Student: A tryptophan sits on a strand at this site on the DUF3887 domain-containing protein from Mycolicibacterium insubricum, and the binder is a 71-residue minibinder.

Target: MAVVALLLATMTGCSRHDDSTQPSPDAAQHAVALLDALVRGDTGDVTAEFDSTMRESLSADQLAVSWAGYQSMLGAYQSHGDPTQVARGDLTVVSVPLTMANAPGEFRVTFRPDGTVAGLWLLKAGVPIP

Starting design: NNSEALFRYAADGDPKAREATRAFFRLLDEIERTIRTDEEFERKLREFRREYREYFSDETFDWIRRVWEEQ

Modelled complex:
């Protein structure tokens, strides 16, 4: 039915660790840390990693409401599987499979080269990355 | 080829997705603070669904109804 589109992010120009042109194991660990924070209810820790566009689009309270709604739809979160990642231009897309009580899900995060979050998705399992 | 997002948080490059996200949370706020009757709720949900159906799954629209009903 609907196709889930990943959104591109603008470069910040800030130069701390911005020279990576390939997926990095640190991105996978970073995405799992964000998921763990979300699961704990520490949504402010998640939104603190957002780029400016994401912060304008989604507050910590709104993320908490979204997570609660997601669990209402798929059942309570139980565990996650191993993250995978792909490069899309200079962005890194990390997919973390989720075991939920009633149906499988996916937590998907897009990182800029500077490590900020340019996109965040709560998905049904099986949604392709464009 | 079947892909659906339950919640979609737009970044740059898709202004309609950003609009949809803002409209979703505006609707939730209206349910909490402003909407008083089932008739008003159904009208608001119908308008929201017509405008943004491509940005949310059917499960999300069902969940919005449950939020209203559990008030």
């Amino acid at each position: 039915m609907a196709v889930v589109a990943l959104l591109l992010a603008t470069m910040t120009g800030c130069s701390r660790h911005d020279d990576s042109t390939q997926p990095s194991p640190d991105a996978a660990q970073h995405a799992v840390a964000l998921l763990d924070a979300l699961v704990r209810g520490d949504t402010g820790d998640v939104t603190a990693e957002f780029d400016s566009t994401m912060r304008e689009s989604l507050s910590a309270d709104q993320l908490a409401v979204s997570w609660a709604g997601y669990q209402s739809m798929l059942g309570a979160y139980q565990s996650h599987g191993d993250p995978t990642q792909v490069a899309r231009g200079d962005l890194t897309v990390v997919s973390v499979p989720l075991t939920m009580a009633n149906a499988p899900g996916e937590f998907r995060v897009t990182f800029r080269p500077d490590g900020t979050v340019a996109g965040l998705w709560l998905l049904k399992a099986g949604v392709p990355i464009p | 080829n079947n892909s659906e997002a339950l919640f979609r948080y737009a970044a740059d490059g898709d202004p309609k997705a950003r609009e949809a996200t803002r409209a979703f949370f505006r609707l939730l706020d209206e349910i909490e603070r402003t909407i008083r009757t089932d008739e008003e709720f159904e009208r608001k949900l119908r308008e929201f669904r017509r405008e943004y159906r491509e940005y949310f799954s059917d499960e999300t629209f069902d969940w919005i109804r449950r939020v209203w009903e559990e008030q």

How is a substitution judged?

Tutor: Against the reference, meaning the best design so far. Structures and effects on binding alike are computed from a predicted interface, not measured.

Student: The first trial puts threonine in place of the binder's Asp12, which forms a salt bridge with target Arg112, and isoleucine in place of Phe25, which rests against target Leu58, Gln62 and Val65.

Tutor: The pair ranks lower, with no reliable placement on the target. Losing the charge, the ring or both may be responsible.

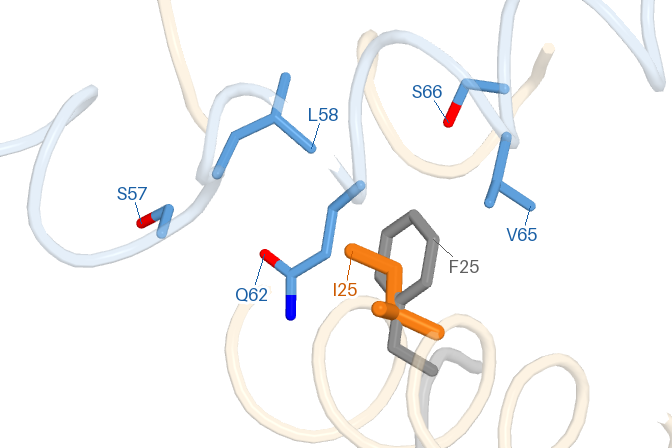
Isoleucine (orange) in place of Phe25 (gray), with target Leu58, Gln62 and Val65 in blue. Here and below, any dashes link polar atoms that lie close in one sampled model; a bond that most other predictions lack is treated as absent in the text.

Student: What about lysine in place of Glu59, which pairs with target Lys124 from the binder's third helix?

Tutor: It ranks about the same and is not kept. The lysine still touches Lys124, and tolerance of a reversed charge suggests that salt bridge matters little.

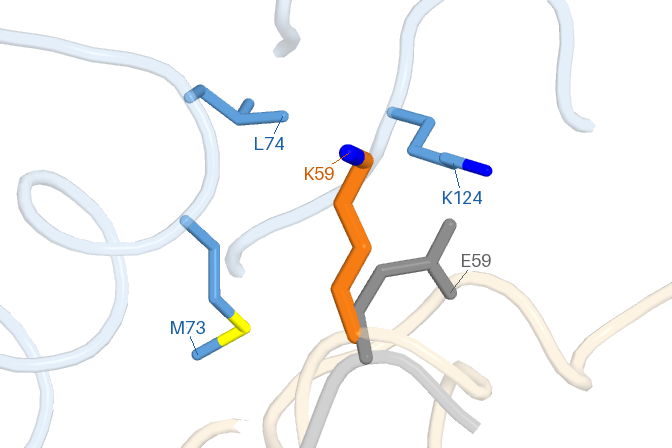
Lysine in place of Glu59, near target Met73, Leu74 and Lys124.

Student: Next come tryptophan in place of Ala5, leucine in place of Asp12, asparagine in place of Thr21 and glutamine in place of Trp63. On the target, Ala5 grazes Trp121 through Leu123, Asp12 pairs with Arg112, Thr21 brushes Ser57, and Trp63 covers Gly69 and Met73.

Tutor: This underperforms in silico. Its position is uncertain, and no single substitution can be blamed.

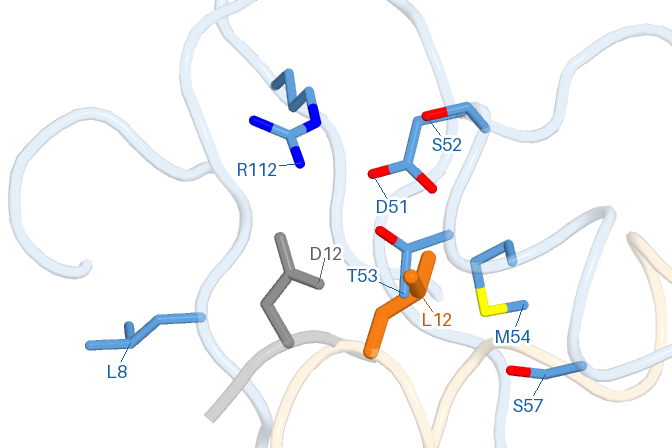
Leucine in place of Asp12, overlaid on the reference pose near target Asp51, Thr53 and Arg112.

Student: And lysine in place of Leu6? This binder strand residue nestles among target Tyr70, Met73, Leu74 and Lys124, sharing a backbone hydrogen bond with Leu122.

Tutor: It ranks lower and has no dependable pose. A charge is probably costly in that largely hydrophobic pocket.

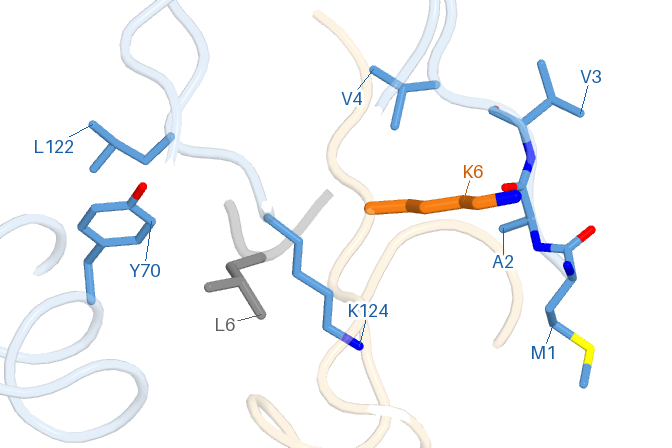
Lysine in place of Leu6, overlaid on the reference pose with target Tyr70, Leu122 and Lys124.

Student: How about asparagine in place of Phe25, where the binder's first helix meets target Leu58, Gln62 and Val65?

Tutor: That underperforms, leaving the placement unclear. A small polar amide likely cannot cover the patch as the ring does.

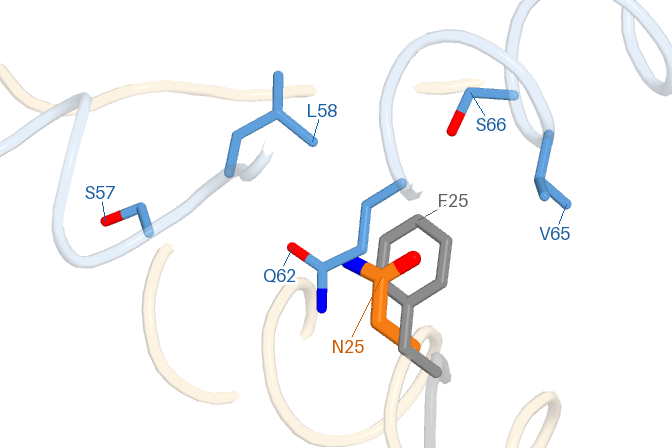
Asparagine in place of Phe25, facing target Leu58, Gln62 and Val65.

Student: And glutamine in place of Phe25 at that patch, with glutamine in place of Arg66, which skims target Ser72 and Met73?

Tutor: Lower again, without a trustworthy pose. This fits a need for hydrophobic bulk at position 25, though the two effects cannot be separated.

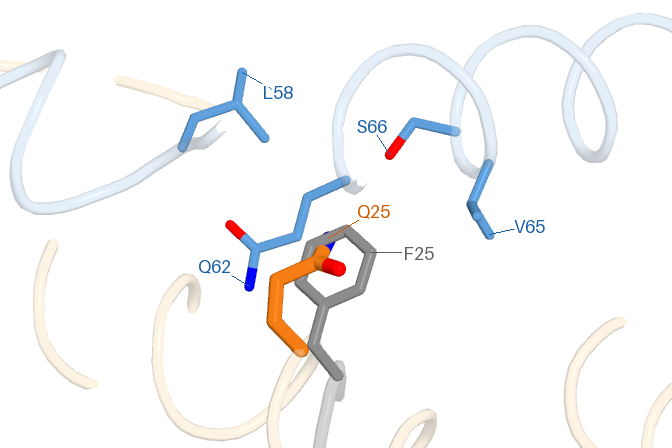
Glutamine in place of Phe25, beside target Leu58, Gln62 and Val65.

Student: What of phenylalanine in place of Tyr9? From the binder's strand, the tyrosine touches target Leu58, Ser66 and Leu120, and hydrogen-bonds to Ser66.

Tutor: It outperforms in silico and becomes the reference. The ring keeps those neighbours, the Ser66 bond goes, and a backbone bond to Leu120 appears. Shedding the hydroxyl may let the strands pair more closely.

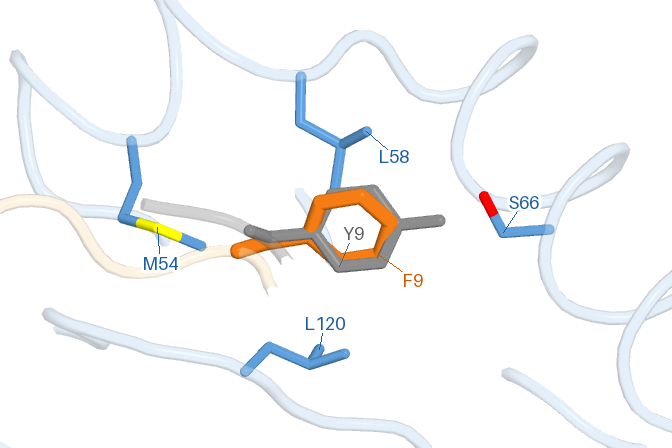
Phenylalanine in place of Tyr9, among target Met54, Leu58, Ser66 and Leu120.

Student: And tyrosine in place of Glu4, a binder loop residue now only brushing target Lys124 and Val127?

Tutor: The ranking is about level, so the reference stands. Tyrosine lies against Val127 and bonds backbone to backbone with Lys124, without evident benefit.

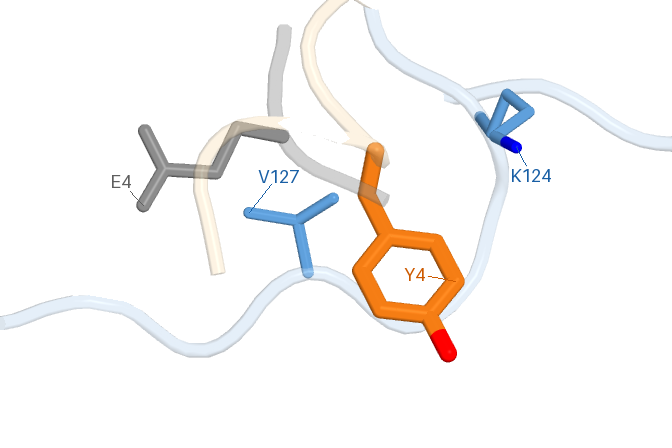
Tyrosine in place of Glu4, beside target Lys124 and Val127.

Student: What about arginine in place of Phe25, currently against target Leu58 and Gln62?

Tutor: It ranks far lower, and no convincing pose emerges. Arginine is large but charged, so size alone seems insufficient.

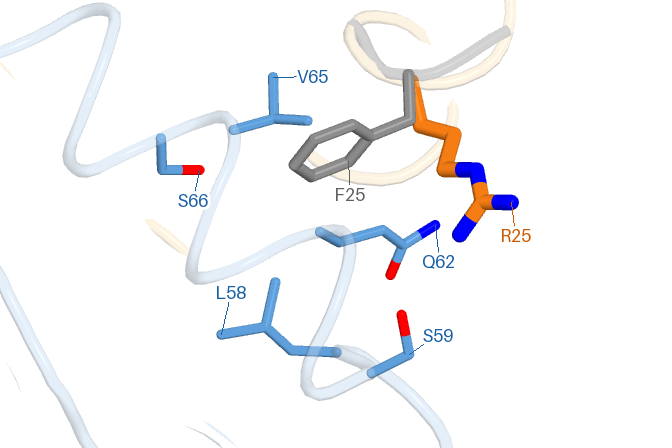
Arginine in place of Phe25, overlaid on the reference pose near target Leu58, Gln62 and Val65.

Student: Then comes glutamate in place of Leu6, in the pocket by target Tyr70 and Leu74, with asparagine in place of Phe25, over target Leu58.

Tutor: The design underperforms by a wide margin and cannot be placed reliably. Two hydrophobic contacts turn polar at once, and both plausibly contribute.

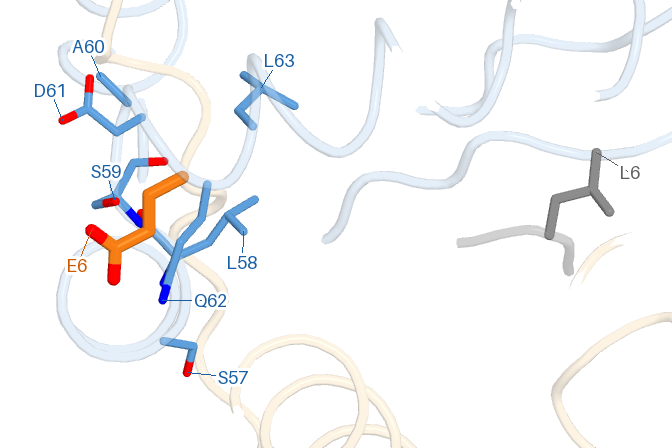
Glutamate in place of Leu6, overlaid on the reference pose with target Leu58, Gln62 and Leu63.

Student: On the binder's strand, what about glutamine in place of Arg8 and serine in place of Ala10? Arg8 leans on target Trp121, while Ala10 hardly reaches target Met54, Ala118, Gly119 and Trp121.

Tutor: Together they rank far higher, and both carry forward. Each new residue lies against Trp121. Neutral polar side chains may fit around its ring better, but neither earns the credit alone.

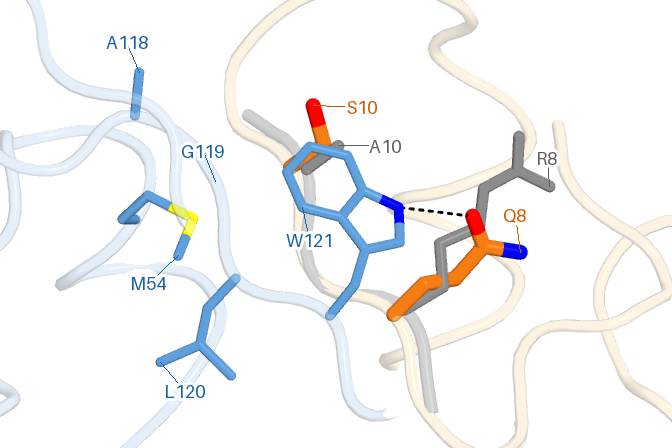
Glutamine in place of Arg8 and serine in place of Ala10, along target Ala118 through Trp121.

Student: In the adjoining loop come serine in place of Ala11 and glutamate in place of Asp12. Ala11 touches target Thr53 and Ala118, bonding to the latter's backbone, and Asp12 pairs with target Arg112.

Tutor: This outperforms the reference and replaces it. Glu12 keeps the salt bridge, while Ser11 adds hydrogen bonds to target Asp51, Arg112 and the Ala118 backbone. That richer polar network may explain the gain.

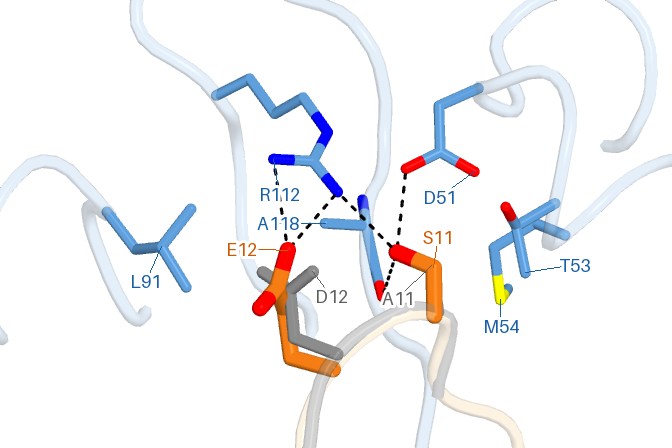
Serine in place of Ala11 and glutamate in place of Asp12, near target Asp51, Arg112 and Ala118.

Student: And methionine in place of Glu59, the salt-bridge partner of target Lys124?

Tutor: The ranking hardly moves, so glutamate stays. Methionine contacts target Met73, Leu74 and Lys124, again suggesting the charge is dispensable.

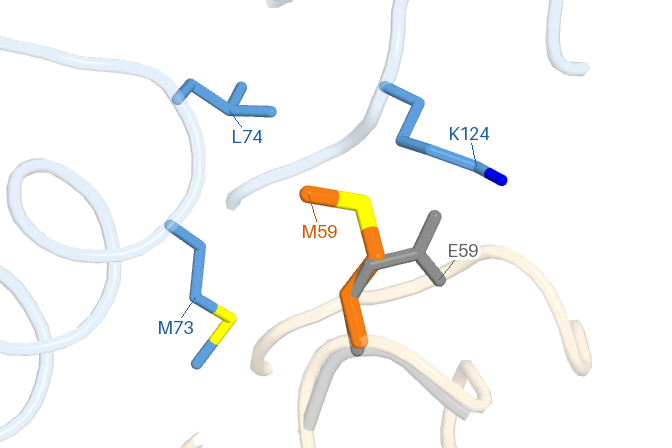
Methionine in place of Glu59, beside target Met73, Leu74 and Lys124.

Student: Next door, what about valine in place of Thr60, which sits against target Met73?

Tutor: It ranks higher and is kept. Valine holds the same contact, and a methyl probably suits methionine better than a hydroxyl does. Elsewhere, the binder's Glu4 loses a salt bridge to target Lys124, and Ser11 rearranges its hydrogen bonds, releasing target Arg112.

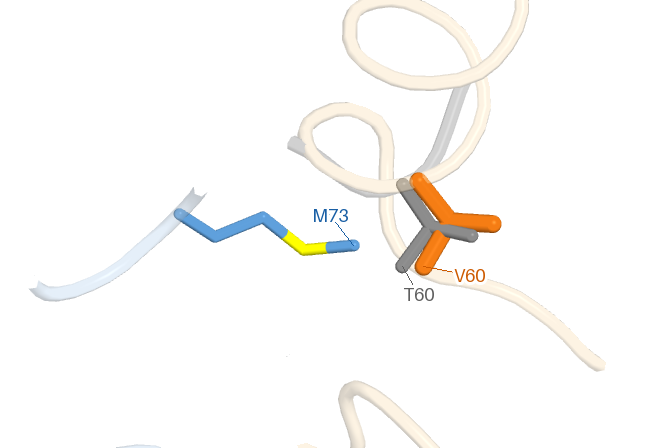
Valine in place of Thr60, against target Met73.

Student: Now there are glycine in place of Glu4, valine in place of Ala5, and alanine in place of both Glu32 and Ser57. Glu4 touches target Val127 and bonds to the Lys124 backbone, Ala5 grazes target Leu122 and Leu123, and the others make no steady contact.

Tutor: The set outperforms in silico and becomes the reference. Gly4 keeps the backbone bond, Val5 settles against Leu123, Ala57 just reaches Lys124, and Ala32 stays clear. The binder's Phe7 also shifts from target Gly69, Tyr70 and Met73 toward Leu58 and Leu120. Better hydrophobic packing is plausible, but no substitution is isolated.

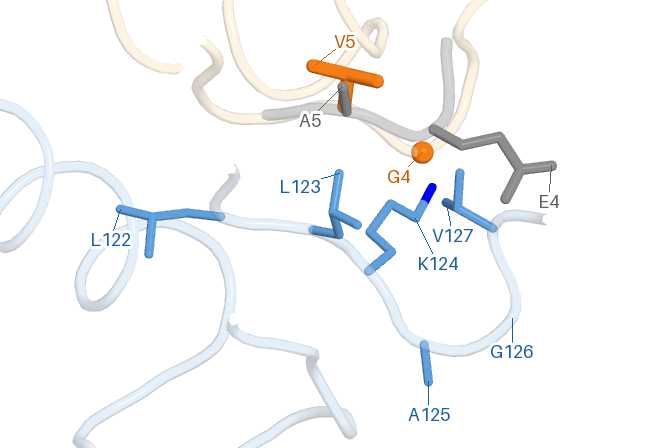
Glycine in place of Glu4 and valine in place of Ala5, along target Leu122 through Val127.

Student: What about methionine in place of Leu6, in the target's Tyr70 pocket, with leucine in place of Arg66, now hydrogen-bonded to target Ser72?

Tutor: They rank about even with the reference, and neither is kept. Methionine preserves the pocket contacts, while Leu66 scarcely meets Ser72. The pocket appears to accept another hydrophobic side chain.

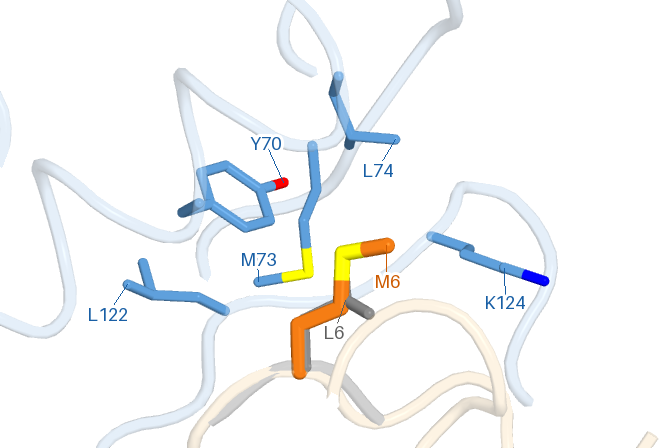
Methionine in place of Leu6, among target Tyr70, Met73, Leu74 and Lys124.

Student: And isoleucine in place of Val5, glutamate in place of Gln8, alanine in place of Phe25 and asparagine in place of Trp63? Their target partners are, respectively, Leu123, Trp121, the Leu58 patch, and Gly69 with Met73.

Tutor: That ranks far lower. Ile5 and Glu8 still touch their partners, though the hydrogen bond to Trp121 goes. Ala25 reaches only target Gln62, while Asn63 keeps Met73 and bonds to target Ser72 and the Gly69 backbone. Losing two aromatic rings may be the main cost, though the four effects are entangled.

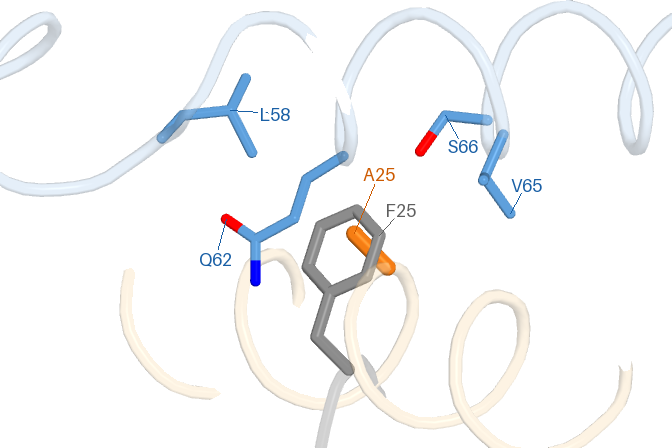
Alanine in place of Phe25, opposite target Leu58, Gln62 and Val65.

Student: Which design is best overall?

Tutor: The one carrying Gly4, Val5, Gln8, Phe9, Ser10, Ser11, Glu12, Ala32, Ala57 and Val60. It ranks far higher than the start, with a confidently predicted interface.

Final design: NNSGVLFQFSSEGDPKAREATRAFFRLLDEIARTIRTDEEFERKLREFRREYREYFADEVFDWIRRVWEEQ

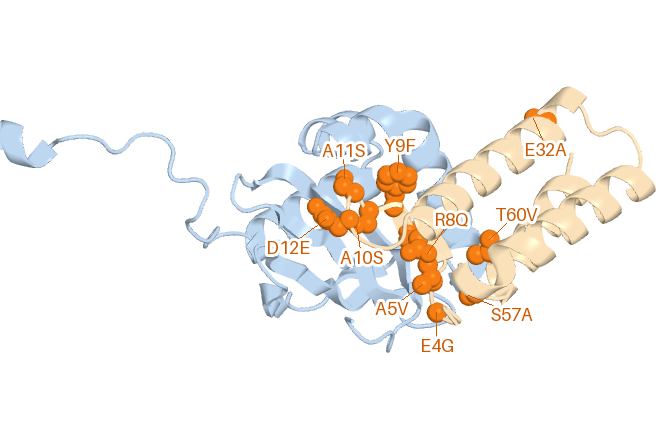
The final complex, with the target pale blue, the binder pale orange and side chains that differ from the start as orange spheres.

Student: So what does this target want from a binder?

Tutor: The predictions favor a strand and flanking loops that make backbone hydrogen bonds with target Ala118, Leu120, Leu122 and Lys124. Along that binder segment, they favor leucine or methionine at 6, phenylalanine at 9, and glutamine and serine together at 8 and 10 against target Trp121. Val5 and Phe7 add hydrophobic packing, while serine at 11 and an acid at 12 meet target Asp51 and Arg112.

From the binder's helices, they favor phenylalanine at 25 over target Leu58 and Val65, and valine at 60 against target Met73, alongside binder Trp63, which is never varied alone. Positions 4 and 59 look tolerant. For predicted binding, avoid a charge at 6 and polar or charged side chains at 25, and be wary of removing the acid at 12 or the ring at 63.